# Editing a minibinder against the toxin HicA

HicA is the toxin of a bacterial toxin–antitoxin pair. The site considered here is mostly helical, a hydrophobic patch bordered by charged and polar side chains.

Target sequence: MAGLMKILAKMKNEPANVRFSELVKICTHFFGKPRFSSSSHMIFKTPWHGDPRVNIQNSNGKAKTYQVKQVLTALEQLNNAKSMLDHEN

Starting binder, 94 residues: DLDTSLFIIMIMLRILVDFFRNDRPPDAEELRDMREILKRELRELRERLRNSNNEEERAIIRIYIRKLQRIIREIDRKLAEAEEEEEEEEEEED

Predicted structure:
């Protein structure tokens, strides 16, 4: 669990240095098993239709910076859709 | 840029709350790692609060500082319990 928090801090501070395996861990935790998985990319289901989509690609062991930012946007939408902020105290 | 930082902190807090509710609580090493991450975020928010002149921004930052302080205190309580158990084991060996 501390590992996920470390990855989130990295996505915030150094999005260009996020490894593909790190982004996979984040996506798997929040979106579950990928609907498609290969050595070069993975696609995750979202509870909404359309954008943002959660597609990530392996670029020589690293995640693409724009996909790291897309995942952060998807995490925001996931959190807002569940109204998790309204239930936390 | 503030919005992104606050969102990341909120996600971290969500992970922690869910983790504490599971059947497998974190061990002392994991608790220490979590605490250090949160203390770093707290220091960054305190610095940002010191430099902010925007009342809306300041109010939001104070809310997140309070949330971080509360969860860090909970982590400290769990660590104290784990350290007390370790001390009792060492005394029994002597």
């Amino acid at each position: 669990m501390a590992g996920l928090m470390k990855i989130l801090a990295k996505m915030k501070n150094e999005p260009a240095n996020v490894r593909f395996s790190e982004l996979v861990k984040i996506c798997t935790h929040f979106f579950g098993k990928p609907r498609f998985s290969s050595s070069s990319h993975m696609i995750f289901k979202t509870p909404w239709h359309g954008d943002p989509r959660v597609n990530i690609q392996n670029s020589n062991g690293k995640a693409k910076t724009y996909q790291v930012k897309q995942v952060l946007t998807a995490l925001e939408q996931l959190n807002n859709a569940k109204s998790m902020l309204d239930h936390e105290n | 840029d503030l919005d992104t930082s606050l969102f990341i902190i909120m996600i971290m807090l969500r992970i922690l709350v869910d983790f504490f509710r599971n059947d497998r609580p974190p061990d002392a090493e994991e608790l220490r790692d979590m605490r250090e991450i949160l203390k770093r975020e707290l220091r960054e928010l305190r610095e940002r609060l010191r430099n902010s002149n925007n009342e809306e921004e300041r109010a939001i930052i104070r809310i997140y500082i309070r949330k971080l302080q509360r969860i860090i205190r909970e982590i400290d309580r769990k660590l104290a319990e784990a350290e007390e158990e370790e001390e009792e084991e060492e005394e029994e060996e002597d």

The target's N-terminal stretch supplies Met1, Met5, Leu8 and Ala9, flanked by Lys6 and Lys12. His29, Phe30, Leu75, Glu76 and Asn79 extend the site, and the binder lays two helices against it.

All structures and effects described here are computational predictions, evaluated at the interface rather than measured. Each candidate is made by editing the best binder so far, called the reference, and is compared with it.

## F7L

With F7L, predicted affinity rises sharply. On helix 1, the binder's Phe7 lies against target Leu75, Glu76 and Asn79, whereas leucine keeps only Glu76. Elsewhere, binder Ile11 reaches target Leu75 and binder Thr4 meets target Lys12, although binder Met10 and Met34 lose some packing. Removing the ring may let the helix settle more comfortably. This candidate becomes the reference.

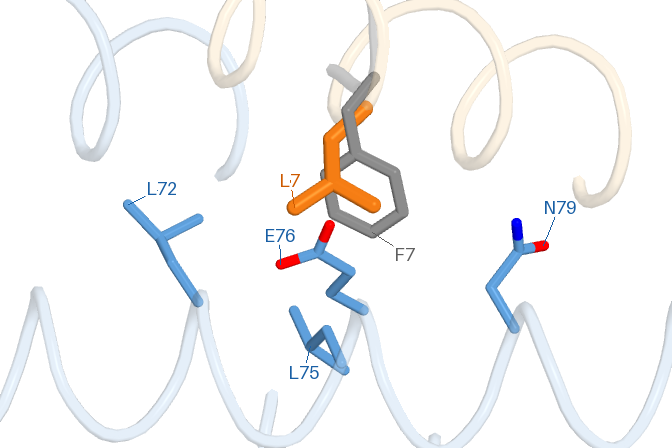
F7L, with the old side chain in gray, the new one in orange, and target Leu72, Leu75, Glu76 and Asn79 in blue. Dashes in these pictures mark polar contacts in a single prediction; the discussion ignores those that don't recur across predictions.

## I15F, M34L and I37V

Together, I15F, M34L and I37V are strongly disfavored by the calculation. In the reference, binder Ile15 touches target Met1 and Phe30, while Met34 and Ile37 on binder helix 2 cover target Ala2, Met5 and Lys6. The candidate cannot be placed reliably on the target, so there are no new contacts to explain the result.

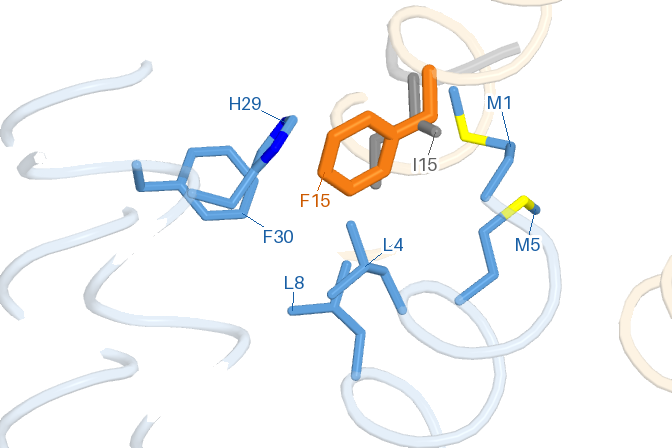
I15F near target Met1, Leu4, His29 and Phe30.

## M10Q and I15L

The candidate carrying M10Q and I15L is predicted to bind more tightly. Binder position 10 only grazes target Asn79, before and after. Binder Leu15 keeps target Met1 and Phe30 and adds His29, and binder Met34 regains target Met1. Leucine branches farther from the backbone than isoleucine and may fit this patch better, though glutamine could also suit the polar rim. Both edits are carried forward.

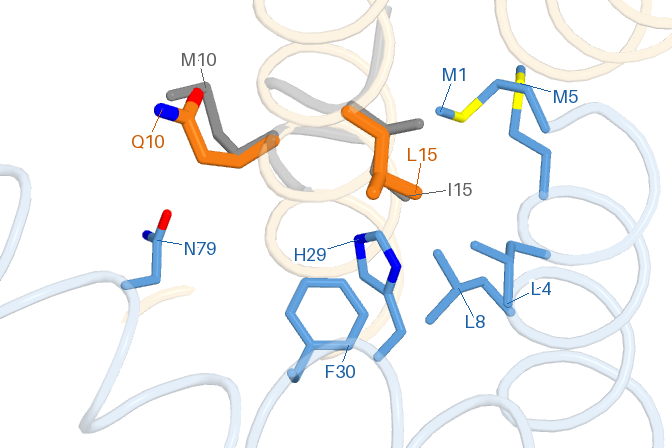
I15L and M10Q with target Met1, His29, Phe30 and Asn79.

## L2W and E41D

After L2W and E41D, predicted affinity falls steeply. Binder Leu2 has no lasting contact with the target, while binder Glu41 forms a salt bridge with target Lys12. A shorter acid might strain that pairing, or tryptophan might crowd the rim, but no dependable model of the complex emerges to settle the matter. The reference stands.

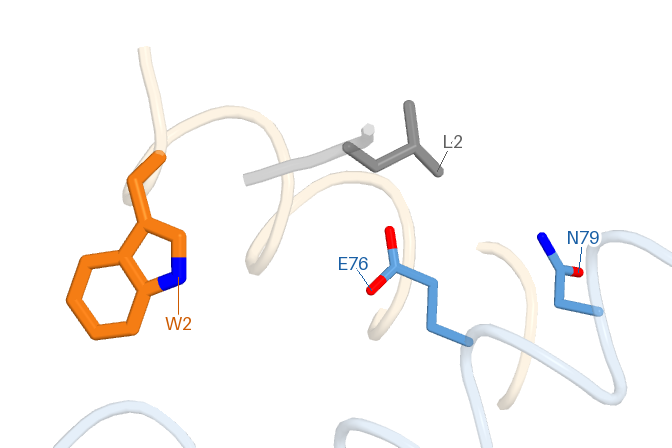
L2W, with the candidate laid onto the reference's pose, near target Glu76 and Asn79.

## M12V

M12V alone has a large negative predicted effect. Binder Met12 stretches across target Met5, Leu8 and Ala9, but valine reaches only Met5, and neighboring binder Ile11 also loses target Leu8. This hydrophobic surface appears to suit methionine's long, flexible chain, which stays.

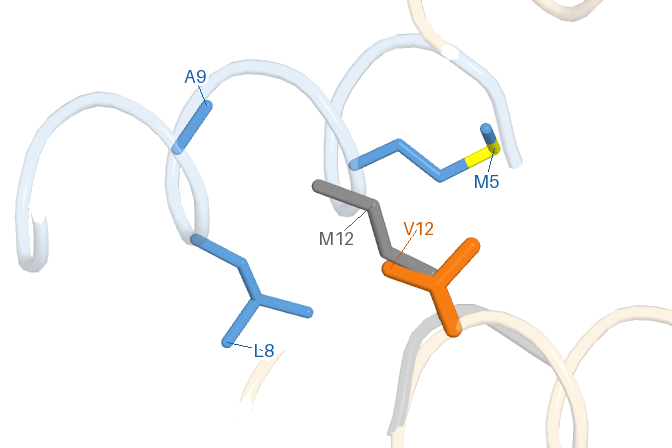
M12V facing target Met5, Leu8 and Ala9.

## D1L and E41D

Predicted affinity is lower with D1L and E41D. The backbone of binder Asp1 hydrogen-bonds to target Glu76, which leucine merely brushes. Binder Asp41 keeps the salt bridge to target Lys12, but binder Thr4 loses that lysine. New packing on target Leu72 and Lys6 apparently does not compensate, and neither edit is kept.

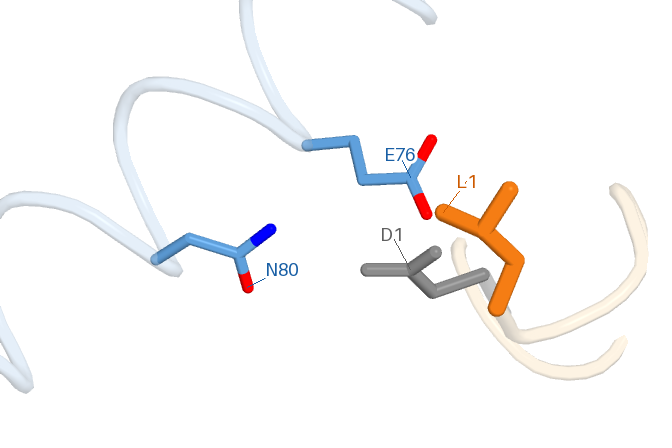
D1L beside target Glu76 and Asn80.

## L7Y, I8T and Q10H

With L7Y, I8T and Q10H, the binder is predicted to bind much more weakly. Its Tyr7 still meets target Glu76, its Thr8 still meets target Leu8 and Lys12, and its His10 adds hydrogen bonds to target Glu76 and Asn79. These contacts do not explain the drop. Possible costs are the return of a ring at position 7 and a polar hydroxyl against target Leu8. The edits are dropped.

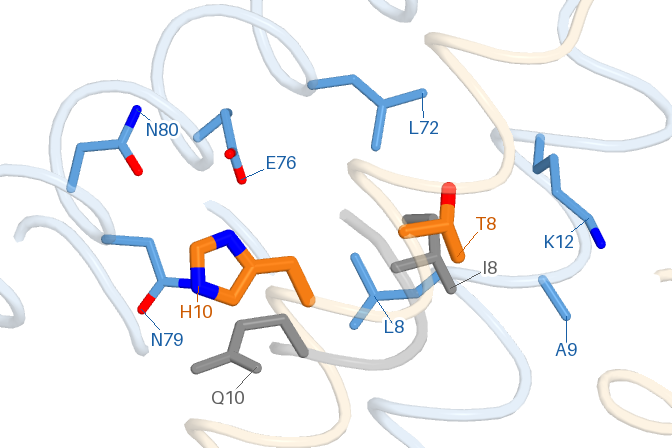
I8T and Q10H with target Leu8, Lys12, Glu76 and Asn79.

## L2M and E44K

The pair L2M and E44K is disfavored by the calculation. Binder position 2 makes no persistent contact in either form. On helix 2, binder Glu44 pairs with target Lys12, and the edit replaces that salt bridge with neighboring positive charges. Repulsion is the likelier cause, and the reference is unchanged.

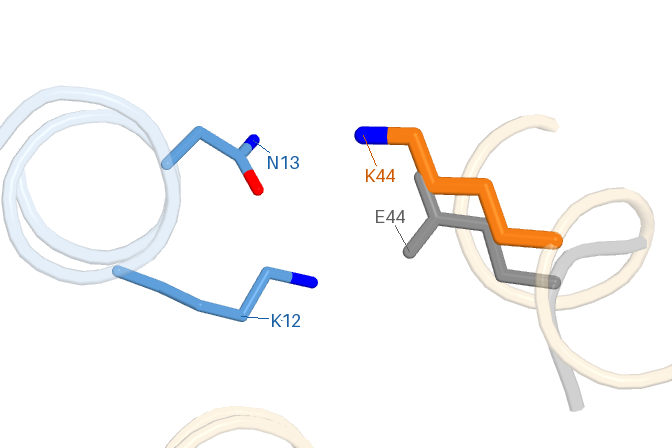
E44K near target Lys12 and Asn13.

## L15W, F19L and I37V

L15W, F19L and I37V leave predicted affinity about the same. Binder Trp15 spreads onto target Leu4, Met5 and Leu8 and hydrogen-bonds to His29, while binder Leu19 and Val37 keep their predecessors' partners. However, binder Met12 loses target Leu8 and Ala9, so gains and losses may cancel. A large ring can evidently fit at position 15 in this setting, but the candidate is not adopted.

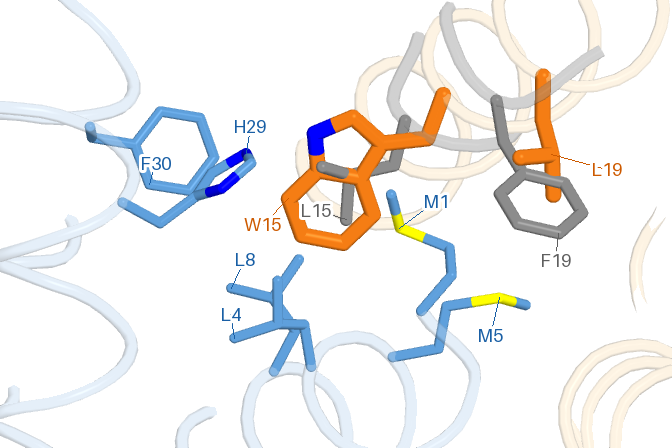
L15W and F19L against target Met1, Leu4, Met5, Leu8, His29 and Phe30.

## L2V, L7W and E41Y

The predicted effect of L2V, L7W and E41Y is strongly negative, and no trustworthy bound arrangement is found. Tyrosine removes the charge that binder Glu41 offers target Lys12, and tryptophan adds bulk where binder Leu7 meets target Glu76. Either seems a likelier cause than the edit at noncontacting position 2. None is retained.

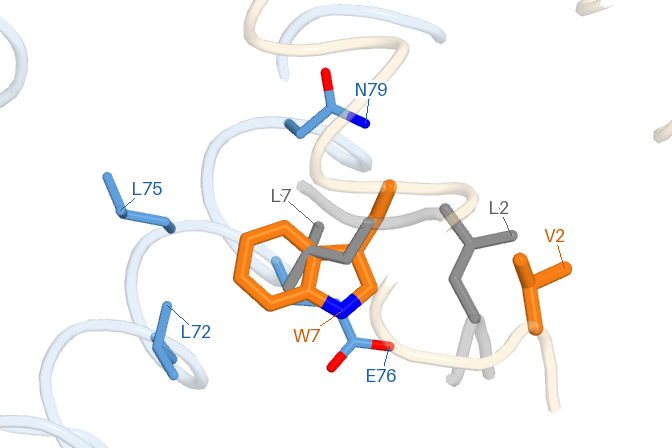
L7W and L2V near target Leu72, Leu75, Glu76 and Asn79.

## S5Y, R14E and L15V

Combining S5Y, R14E and L15V makes predicted affinity much lower. In the reference, binder Arg14 hydrogen-bonds to target Asn79, rests on Lys82 and forms a salt bridge with Asp86, so reversing its charge plausibly hurts. Valine may also fall short of target His29 and Phe30, while binder Ser5 has only a glancing contact to lose. The candidate's placement is too uncertain to check these ideas, and it is set aside.

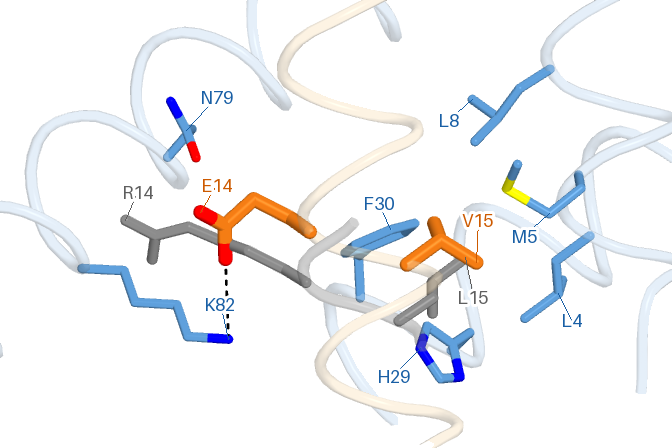
L15V and R14E with target His29, Phe30, Asn79 and Lys82.

## I8V and I37V

The calculation is essentially indifferent to I8V and I37V. Binder Val8 still touches target Leu8 and Lys12, and binder Val37 still touches target Met5 and Lys6. Both positions seem able to spare a carbon while staying hydrophobic. The reference remains as it is.

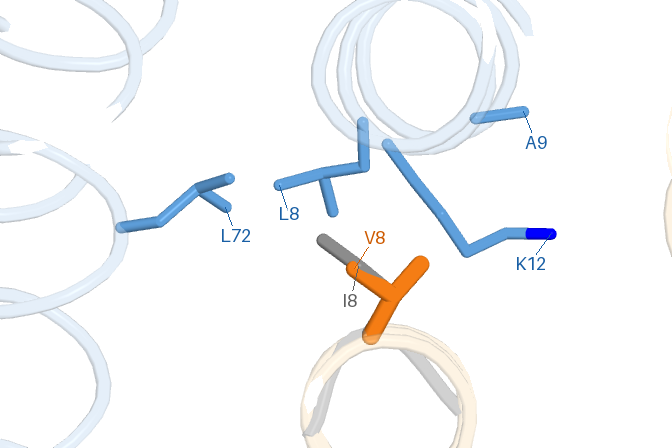
I8V among target Leu8, Ala9, Lys12 and Leu72.

## T4G and E30H

With T4G and E30H, predicted affinity falls a long way. Binder Glu30 hydrogen-bonds to the backbone of target Met1 and Ala2, whereas histidine hardly reaches Ala2. A carboxylate suits the free backbone NH groups at the start of a helix. Glycine, meanwhile, gives up binder Thr4's contact with target Lys12 and may loosen helix 1. Either loss could matter, and both edits are discarded.

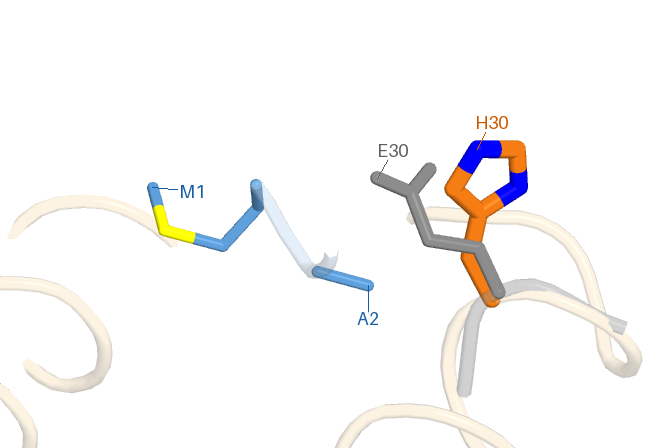
E30H beside target Met1 and Ala2.

## M12L, F19S and M34F

M12L, F19S and M34F are heavily disfavored by the calculation. The original binder residues together cover target Met1, Ala2, Met5, Leu8 and Ala9. Serine removes hydrophobic surface, and the other edits replace flexible methionines with less adaptable shapes. These causes remain conjecture, since the candidate has no well-defined position on the target. The reference holds.

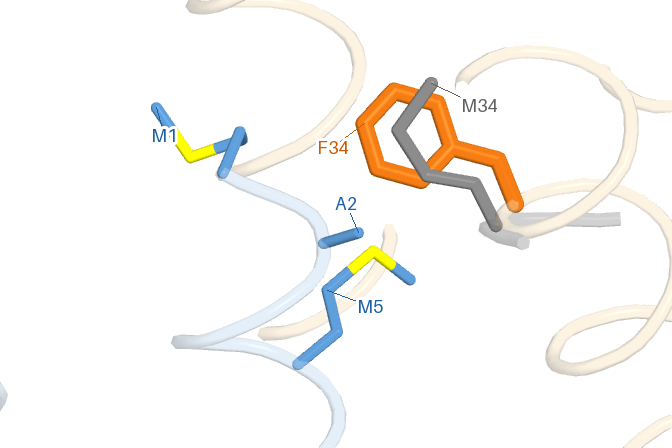
M34F near target Met1, Ala2 and Met5.

## L16V, F19Y and I37V

Predicted affinity is higher with L16V, F19Y and I37V. The partners stay the same: binder Val16 meets target Met5, binder Tyr19 meets target Met1, and binder Val37 meets target Met5 and Lys6. The contacts therefore do not account for the gain, and no single edit can take the credit. All three enter the reference.

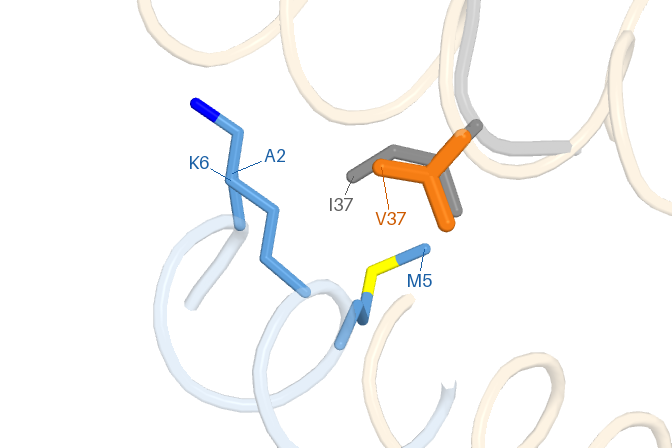
I37V against target Ala2, Met5 and Lys6.

## I11L, D18E and R24K

I11L, D18E and R24K have a positive predicted effect. Binder Leu11 keeps target Leu8, Phe30 and Leu75 and adds Asn79. Where binder Asp18 has no stable partner, the longer glutamate touches target Met1 and hydrogen-bonds to His29. Binder loop position 24 stays out of contact. The added reach at 11 and 18 may outweigh binder Met34's loss of target Met1. This candidate becomes the reference.

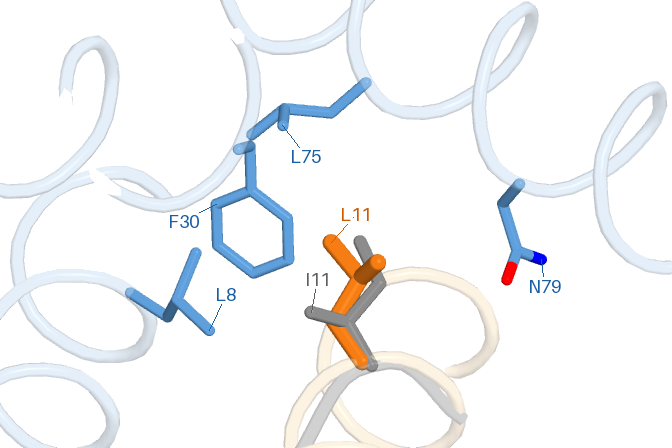
I11L among target Leu8, Phe30, Leu75 and Asn79.

## L7F, M12Y and M34Y

A binder with L7F, M12Y and M34Y is predicted to bind far more weakly. Its Phe7 trades target Asn79 for Leu75, and its Tyr12 adds a hydrogen bond to the backbone of target Ala9, but its Tyr34 loses target Ala2. Binder Thr4, Ile8 and Leu15 also lose target Lys12, Leu8 and Met1, respectively. The rings may be wedging their neighbors away from the target, and they are not kept.

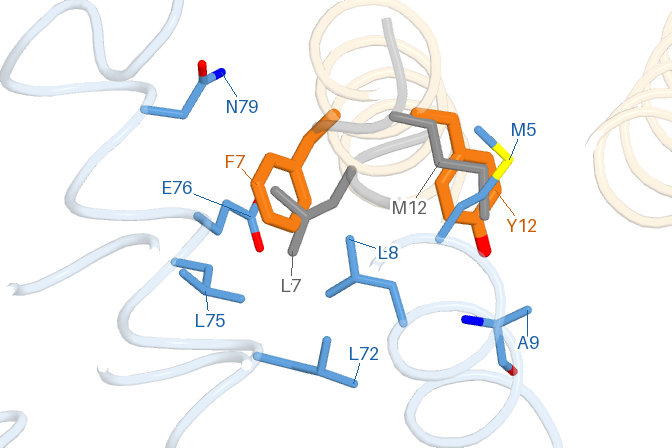
L7F and M12Y with target Met5, Leu8, Ala9, Leu75 and Glu76.

## L38P

With L38P, predicted affinity falls. Binder position 38 still touches target Met5, but binder Met12 loses target Leu8 and Ala9, and binder Glu18 loses target Met1, despite some new packing elsewhere. Proline lacks the backbone NH that a helix uses for hydrogen bonding, so it may distort helix 2 and shift the interface. Leucine stays.

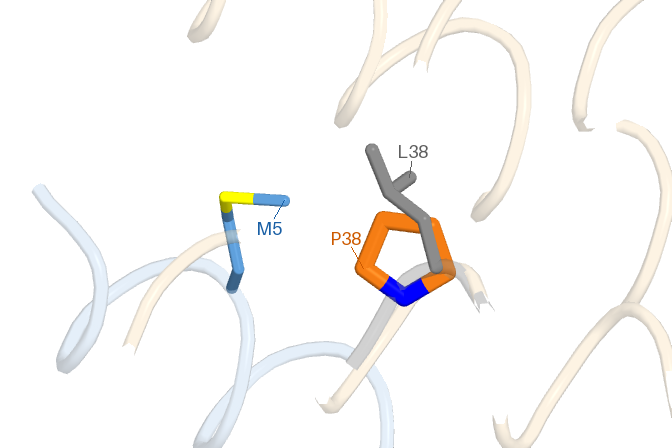
L38P beside target Met5.

## The resulting design

The best design carries F7L, M10Q, I11L, I15L, L16V, D18E, F19Y, R24K and I37V. Its interface is modelled with confidence, and its predicted affinity is much higher than that of the starting binder.

Final sequence: DLDTSLLIIQLMLRLVVEYFRNDKPPDAEELRDMREVLKRELRELRERLRNSNNEEERAIIRIYIRKLQRIIREIDRKLAEAEEEEEEEEEEED

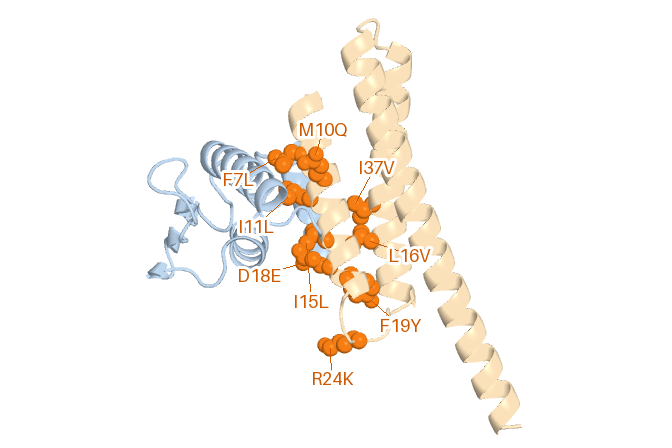
The final complex, with the target in pale blue, the binder in pale orange and the side chains that differ from the start as orange spheres.

## What HicA wants from a binder

The predictions favor a largely aliphatic face on binder helix 1. Leu11, Met12 and Leu15 form its center, covering the target's Met5, Leu8 and Phe30. The clearest evidence, from single edits, supports leucine over phenylalanine at binder position 7 and methionine over valine at 12. Valine is tolerated at 8, 16 and 37, while binder Tyr19, Met34 and Leu38 complete the packing around target Met1 and Met5.

Around this core, the favored design matches the target's polar groups. Binder Glu30 meets the target's N-terminal backbone, binder Glu41 and Glu44 pair with target Lys12, binder Glu18 reaches target His29, and binder Gln10 and Arg14 hydrogen-bond to target Asn79. These preferences come from combined edits and are less certain.

The predictions argue against proline within helix 2 and, more tentatively, against rings at binder positions 7, 12 and 34 or reversed charges at 14 and 44. Extra contacts alone do not ensure higher predicted affinity, so the safer choice is a side chain that fits without displacing its neighbors.